# Mutating an antibody Fv against a Nannocystaceae DUF2849 domain-containing protein

Target sequence: MSLWMITGSSTDDGAPIYLQADGCWSRRVVDGEVLDDHERRDERLALARSGERQVCDPYPIEVLRGAGGEPRPRSLKQRIRAQGPTVPLVADRPRPGSRLEGPAARSA

Starting Fv: VH: EVQLVQSGAEVKKPGESLKISCKGSGYTFTSSMIGWVRQMPGKGLEWMGFIFPSSGFTNYAPSFQGQVTISADKSISTAYLQWSSLKASDTAMYYCARKNKEAVDQTLASWGQGTLVTVSS VL: DIQMTQSPSSLSASVGDRVTITCRASQSVNNYLAWYQQKPGKAPKLLIYAASSLQSGVPSRFSGSGSGTDFTLTISSLQPEDFATYYCQQAYYAPGTFGQGTKVEIK

Backbone model:
């Protein structure tokens, strides 16, 4: 079953934003409403495309659930977009093998 | 087998109220947006607005905001278009239509047969 | 509101002709463009959605193309049942807006 989320660009600064269940927008994809029903997706998209709002060019993206249940964009393009332009934790990502990873946790 | 059946033609006088209906069958009524489209005599199609029946979320084109009311009764699978005080300029054909489920946009796939509303003194 | 302009307003054609109708949006609507056919006294019928996707049950002689602001509906070989008025609709922004229509008449 495909899962969806509504995204767009902030009218303030063009940054990626994600529609939350309460109708507000968040800059974090993990806060976005995950939509598993085409009818709900269409309604949320119509809401995002109607009236005055904080968003420019809203559109749906497909998402997956990560191991912890967090939503993640399916496409690489959208995953990179969600990380943002601020100094990411990239220095933390390319760390050499972590000493905190026990042998039982590694499956390569 | 999706069908939208609209109420019959109406002949009204200016100032009267009117509520026309659009009953859906052959699908889960709350599963799709219902749009309303006006066609004035000899003219093209005009988007009026829509409703999502499950939540009641509605939207109106600017020229129709405050001029009509769109509503739905999901217990009887019916959408409504309503005027509190008709004008002669409301004379037109009114269509309801169901959103195309194959699209992520506001495309209208299944259309009712139309309700002709004539307003004359 | 997004304004949709169709060309031509009307045209005359013979059975078998290739017919082309254009639609221009006042700003980009990406590929969220639909085409409808309407015969007198009848409700509109969806032909094309998403600029080029053929609706189920529509003959393959109908095709759509374009993106952004410029779109085209093509009827590759006009049939007697194709004489009608055709409308484009941008289906992206609220309110969805229709072109003024193009009447295709028998020559």
């Amino acid at each position: 079953m495909s899962l969806w989320m509504i995204t767009g660009s902030s009218t303030d600064d063009g940054a990626p934003i994600y529609l939350q269940a309460d109708g507000c927008w968040s800059r974090r994809v993990v806060d976005g409403e995950v939509l598993d029903d085409h009818e709900r997706r269409d309604e949320r998209l119509a809401l995002a495309r109607s009236g005055e709002r904080q968003v420019c060019d809203p559109y749906p993206i497909e998402v997956l659930r990560g191991a912890g249940g967090e939503p993640r964009p399916r496409s690489l393009k959208q995953r990179i977009r969600a990380q943002g332009p601020t100094v990411p934790l990239v220095a933390d990502r390319p760390r050499p093998g972590s000493r905190l990873e026990g042998p039982a946790a590694r499956s390569a | 087998e999706v069908q939208l059946v609209q109420s019959g033609a109406e002949v009204k006088k200016p100032g009267e109220s009117l509520k026309i209906s659009c009953k859906g069958s052959g699908y889960t009524f709350t599963s799709s947006m219902i749009g309303w489209v006006r066609q004035m005599p000899g003219k093209g199609l005009e988007w009026m607005g829509f409703i999502f029946p499950s939540s009641g979320f509605t939207n109106y084109a600017p020229s129709f905001q405050g001029q009509v009311t769109i509503s739905a009764d999901k217990s009887i699978s019916t959408a409504y278009l309503q005027w509190s005080s008709l004008k002669a300029s409301d004379t037109a054909m009114y269509y309801c239509a169901r959103k195309n489920k194959e699209a992520v946009d506001q495309t209208l796939a299944s259309w009712g047969q139309g309700t002709l509303v004539t307003v004359s003194s | 509101d997004i304004q949709m302009t169709q060309s031509p307003s009307s045209l005359s054609a013979s059975v078998g002709d290739r017919v082309t109708i254009t639609c221009r949006a006042s700003q980009s609507v990406n590929n969220y463009l639909a085409w409808y056919q309407q015969k007198p006294g009848k409700a509109p019928k969806l032909l094309i959605y998403a600029a080029s996707s053929l609706q189920s049950g529509v003959p393959s002689r109908f095709s759509g193309s374009g993106s952004g602001t410029d779109f085209t509906l093509t009827i590759s070989s006009l049939q007697p049942e194709d004489f009608a008025t055709y409308y484009c609709q941008q289906a992206y922004y609220a309110p969805g807006t229709f072109g003024q229509g193009t009447k295709v008449e028998i020559k």

The site on this DUF2849 protein centered on a helical stretch bearing the acidic Glu39, Asp42 and Glu43, the nonpolar Ala46 and Leu47, and Arg49, with Asp57 and Pro58 in a nearby loop. Antibody residues carry H: (heavy) or L: (light) and are numbered sequentially along each chain; unprefixed residues belong to the target.

Initially, H:Phe50, H:Phe52 and H:Phe57 lay against the helix around Ala46, H:Ser55 hydrogen-bonded to Glu43, H:Lys99 formed a salt bridge with Asp42, and L:Tyr92 rested on Arg49 and Asp57. Each round was compared with the reference, the best design up to then. All structures and binding effects here came from computation, not experiment.

## Round 1: H:Ser55→Arg + L:Tyr92→Phe

This pair was predicted to be tolerated, leaving the reference unchanged. H:Ser55 in CDR-H2 had bonded to Glu43, and L:Tyr92 in CDR-L3 to the Pro58 backbone. Arginine could suit an acidic partner, and phenylalanine keeps the ring, but the variant could not be placed reliably enough to check either idea.

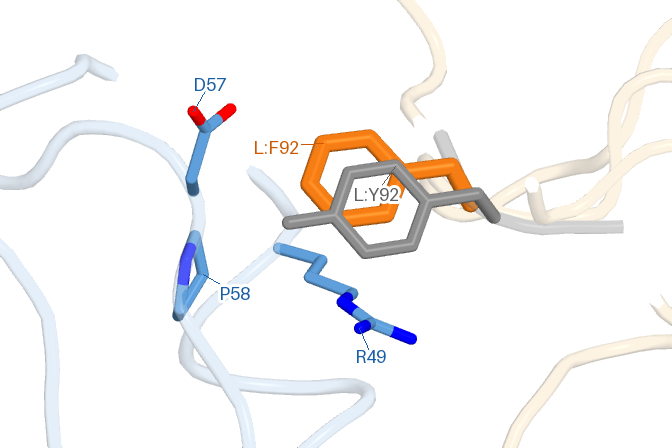
L:Tyr92→Phe beside Arg49, Asp57 and Pro58, with the old side chain gray, the new one orange and target residues blue. Each close-up shows one of several predicted models, with close polar atoms joined by dashes; the discussion ignores those that don't recur across predictions.

## Round 2: H:Phe52→Pro

Proline was predicted to diminish binding and was dropped. The CDR-H2 phenylalanine had covered Asp42, Glu43 and Ala46. No dependable pose emerged, but proline would plausibly cover less of the helix while constraining the loop.

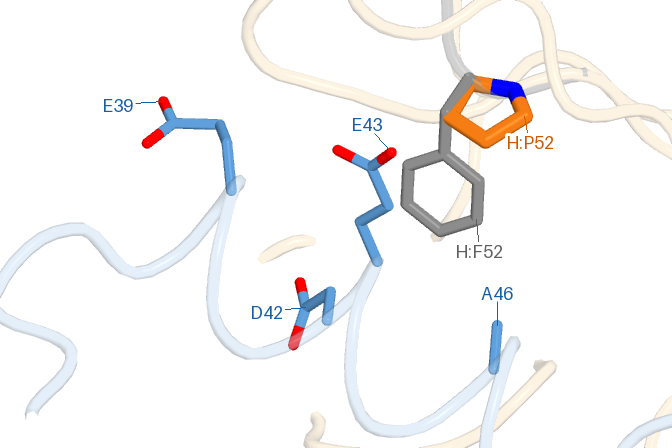
H:Phe52→Pro, overlaid on the earlier pose, near Glu39, Asp42, Glu43 and Ala46.

## Round 3: L:Tyr92→Phe

Alone, this mutation was predicted to be harmless but no improvement, so tyrosine stayed. Although the new contacts were uncertain, the result suggested that the hydroxyl was dispensable, perhaps because a ring could still lie against Arg49.

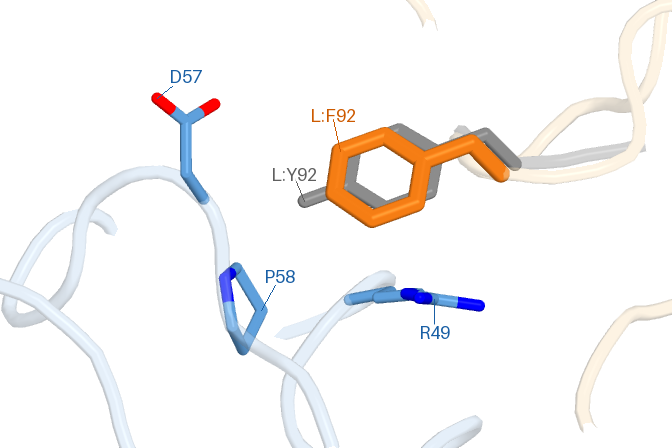
L:Tyr92→Phe with Arg49, Asp57 and Pro58.

## Round 4: H:Phe57→Leu

Leucine was predicted to boost binding, and this variant became the reference. The smaller CDR-H2 side chain kept contact with Glu43 and Leu47 but gave up Ala46. Elsewhere, Arg49 gained hydrogen bonds from the H:Val104 backbone and from L:Tyr32, which also packed against it, while the H:Phe50–Ala46 contact and the L:Tyr92–Pro58 bond disappeared. Less bulk may have let the Fv settle better around Arg49.

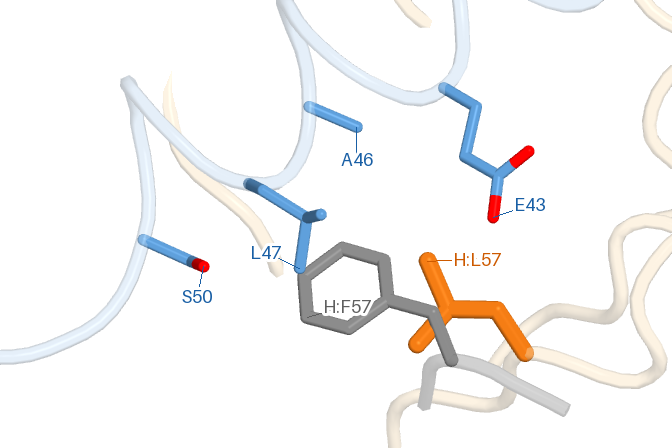
H:Phe57→Leu among Glu43, Ala46, Leu47 and Ser50.

## Round 5: H:Ser32→Pro

This variant was inferior by the score and was set aside. The CDR-H1 serine had only grazed Glu39, and the variant's pose was unresolved. Proline may have distorted the loop, though the contacts gave no explanation.

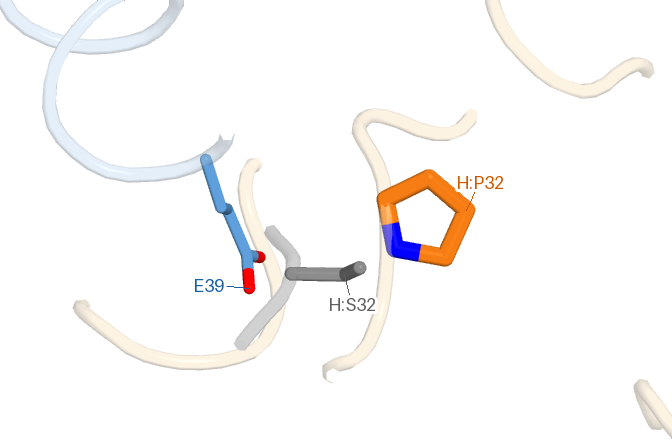
H:Ser32→Pro near Glu39.

## Round 6: H:Ser31→Arg + H:Gln106→Glu

Together these were predicted to be harmful, and neither was kept. H:Ser31 had brushed Glu39, and H:Gln106 in CDR-H3 had brushed Ala46. An added carboxylate might be unwelcome near this acidic helix, but without a trustworthy pose or separate tests, neither mutation could be blamed.

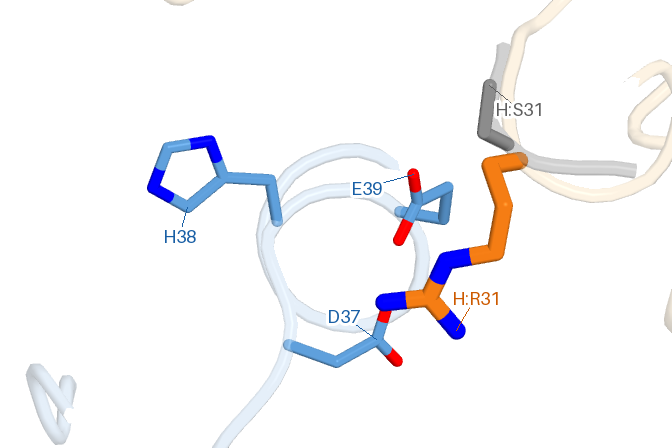
H:Ser31→Arg, superimposed on the earlier pose, beside Asp37, His38 and Glu39.

## Round 7: H:Ala103→Val

Valine was predicted to be damaging, so alanine remained. This CDR-H3 residue had made only marginal contact with Arg41, and the variant's placement was uncertain. A β-branched side chain might have disturbed the loop's shape.

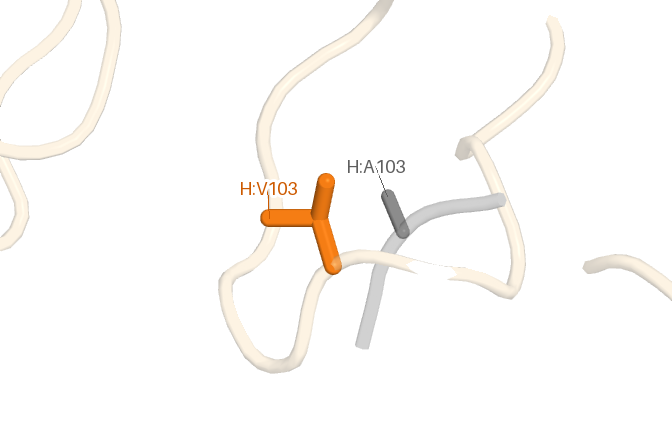
H:Ala103→Val, with no target residue close enough to be drawn.

## Round 8: H:Ser55→Ile + L:Tyr92→Ile

The two isoleucines were predicted to diminish binding sharply and were discarded. In the reference, H:Ser55 bonded to Glu43, while L:Tyr92 lay on Arg49 and bonded to the Asp57 backbone. No reliable pose was found. Unlike the tolerated arginine and phenylalanine, these replacements offered neither a donor for Glu43 nor a ring for Arg49, and either loss could have mattered.

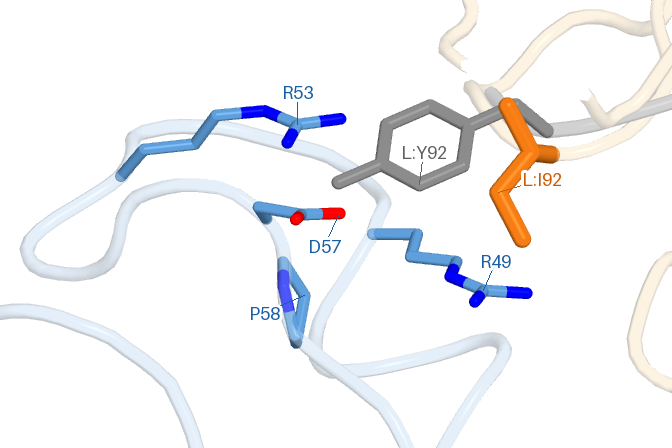
L:Tyr92→Ile, overlaid on the earlier pose, with Arg49, Arg53, Asp57 and Pro58.

## Round 9: H:Phe52→Lys + H:Val104→Trp

By the score this pair was far inferior, and the reference stood. H:Phe52 had lain across the helix, while H:Val104 in CDR-H3 touched Pro60 and bonded to Arg49 through its backbone. The new contacts could not be established. Lysine may have packed poorly despite its complementary charge, or tryptophan may have been too large.

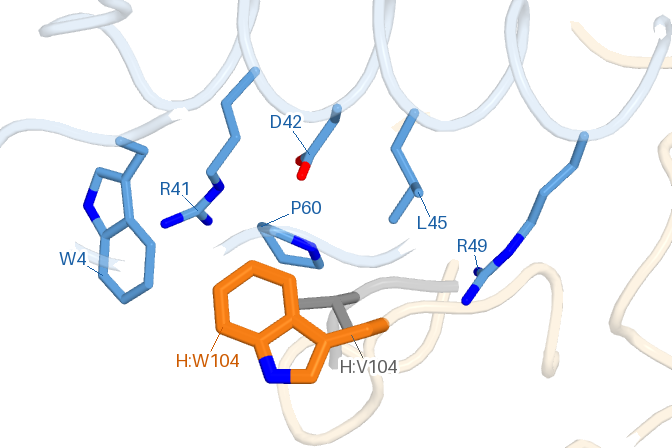
H:Val104→Trp amid Trp4, Arg41, Asp42, Leu45, Arg49 and Pro60.

## Round 10: H:Phe52→Tyr + H:Ser55→Ile

This combination was predicted to be severely damaging and was rejected. Both original residues had contacted Glu43, and the variant lacked a convincing pose. Isoleucine at H:55 had now figured in two large losses, hinting that Glu43 needed a polar partner, although the added tyrosine hydroxyl could also have contributed.

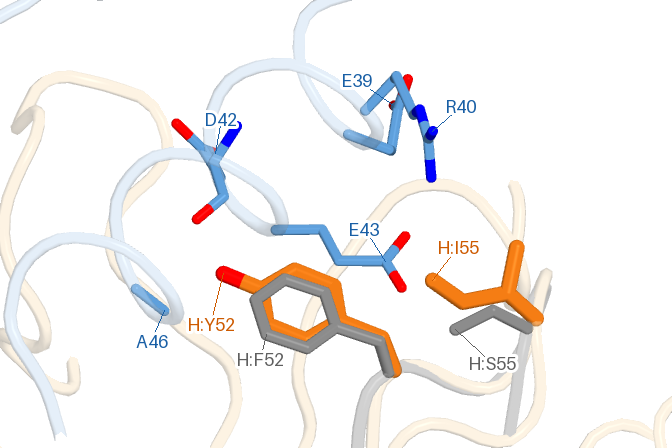
H:Phe52→Tyr + H:Ser55→Ile, laid onto the earlier pose, near Glu39, Asp42, Glu43 and Ala46.

## Round 11: H:Val104→Phe

Phenylalanine was predicted to be advantageous and entered the reference. It retained valine's Pro60 contact and the backbone bond to Arg49, and also reached Trp4 and Arg41. The ring probably filled a largely nonpolar patch that valine had only partly covered. Meanwhile, the H:Ser54 backbone gained a hydrogen bond to Glu39, and L:Tyr92 lost its bond to Asp57.

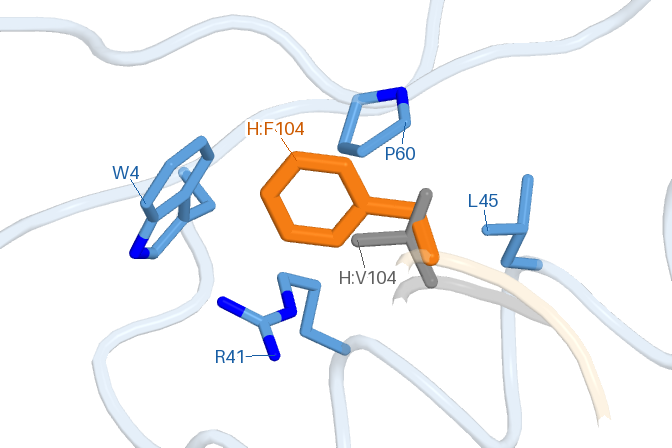
H:Val104→Phe against Trp4, Arg41, Leu45 and Pro60.

## Round 12: H:Lys99→Arg + L:Tyr32→Phe

These conservative mutations were predicted to be very harmful and were not retained. Arginine in CDR-H3 preserved the salt bridge to Asp42, but phenylalanine in CDR-L1 lost tyrosine's hydrogen bond to Arg49 and most of its packing. The pose shifted, bringing L:Ala94 onto Ser50 and breaking the H:Ser54–Glu39 bond. The missing hydroxyl was a plausible cause, though the bulkier arginine could also have moved the Fv.

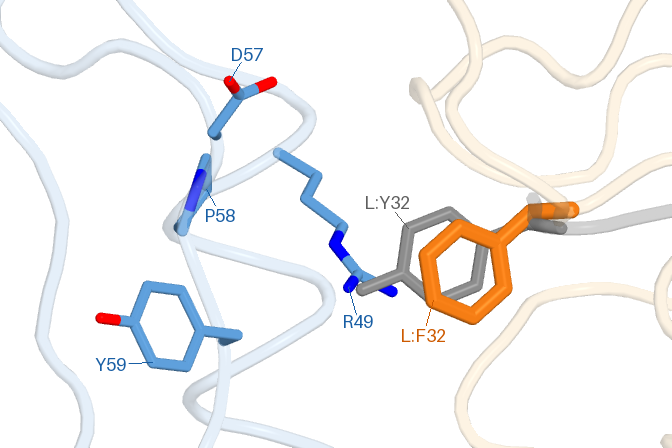
L:Tyr32→Phe with Arg49, Asp57, Pro58 and Tyr59.

## Round 13: H:Ala109→Gly + L:Tyr93→Lys

This pair was predicted to boost binding greatly, and both mutations were carried forward. In CDR-L3, tyrosine had scarcely reached Glu52, whereas lysine formed a salt bridge with it and packed along Arg49. H:109 in CDR-H3 had no persistent target contact in either form. Charge pairing offered the visible explanation, but an effect of glycine on the loop could not be excluded.

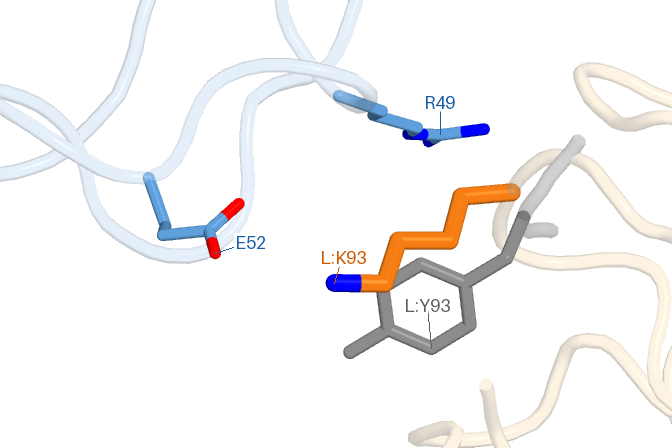
L:Tyr93→Lys beside Arg49 and Glu52.

## Round 14: H:Thr30→Lys + H:Gln106→Leu

Predicted to be helpful, this pair gave a new reference. Lysine in CDR-H1, like threonine, only skimmed Glu39, and leucine lost glutamine's faint contact with Ala46. H:Ser54 gained a further hydrogen bond to Glu39, while H:Phe52 lost contact with that residue. Positive charge near the acidic helix may have helped, but the mutated residues' own contacts did not explain the gain.

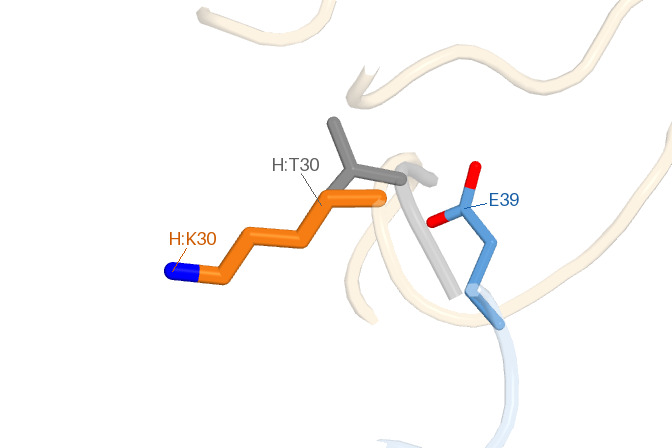
H:Thr30→Lys near Glu39.

## Round 15: L:Asn30→Asp

Aspartate was predicted to be tolerated, with no gain, so asparagine was kept. The CDR-L1 hydrogen bond to Asp57 gave way to neighboring negative charges. That looked unfavorable, and the unchanged outcome suggested that this contact contributed little.

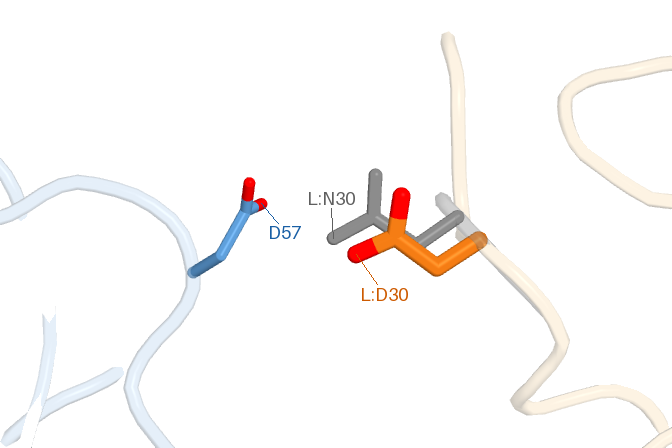
L:Asn30→Asp next to Asp57.

## Round 16: H:Phe29→Ile + H:Phe104→Ile

The variant proved inferior by the score and was not adopted. Isoleucine at H:104 kept Pro60 and the backbone bond to Arg49 but lost Trp4 and Arg41, much like the earlier valine; H:Phe52 regained Glu39. Reduced packing at H:104 fitted the result, although H:29, which made no steady target contact either way, might have altered CDR-H1 from within.

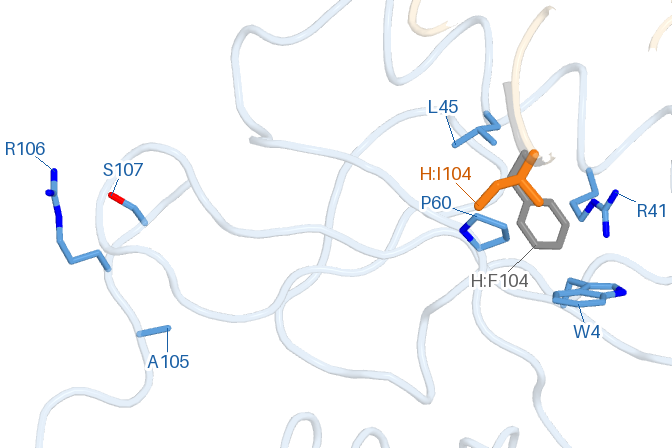
H:Phe104→Ile among Trp4, Arg41, Leu45 and Pro60.

## The final design

The best design came from round 14. It carried H:Thr30→Lys + H:Phe57→Leu + H:Val104→Phe + H:Gln106→Leu + H:Ala109→Gly + L:Tyr93→Lys and was far superior to the start by the score, with a confidently modelled interface.

Final Fv: VH: EVQLVQSGAEVKKPGESLKISCKGSGYTFKSSMIGWVRQMPGKGLEWMGFIFPSSGLTNYAPSFQGQVTISADKSISTAYLQWSSLKASDTAMYYCARKNKEAFDLTLGSWGQGTLVTVSS VL: DIQMTQSPSSLSASVGDRVTITCRASQSVNNYLAWYQQKPGKAPKLLIYAASSLQSGVPSRFSGSGSGTDFTLTISSLQPEDFATYYCQQAYKAPGTFGQGTKVEIK

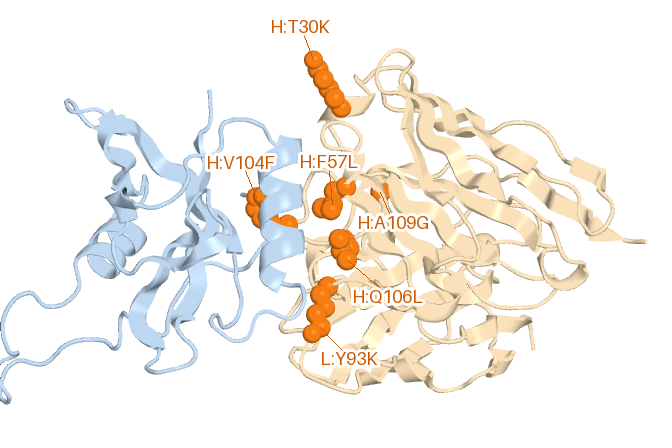
The final complex, with the target pale blue, the binder pale orange and side chains differing from the start as orange spheres.

## What this target wants

Along the acidic helix, the predictions favored phenylalanine at H:52, leucine over phenylalanine at H:57, and polar partners for the carboxylates: H:Ser54 for Glu39, H:Ser55 for Glu43 and H:Lys99 for Asp42. They also favored surrounding Arg49 with the H:104 backbone, L:Tyr32, an aromatic ring at L:92 and lysine at L:93, although that lysine's salt bridge to Glu52 was not among the final model's contacts. At H:104, phenylalanine best covered Trp4, Arg41 and Pro60.

The predictions argued against proline at H:32 or H:52 and valine at H:103. With less certainty, because they were tested only in pairs, they also disfavored isoleucine at H:55 or H:104 and removing the L:Tyr32 hydroxyl while enlarging H:Lys99 to arginine.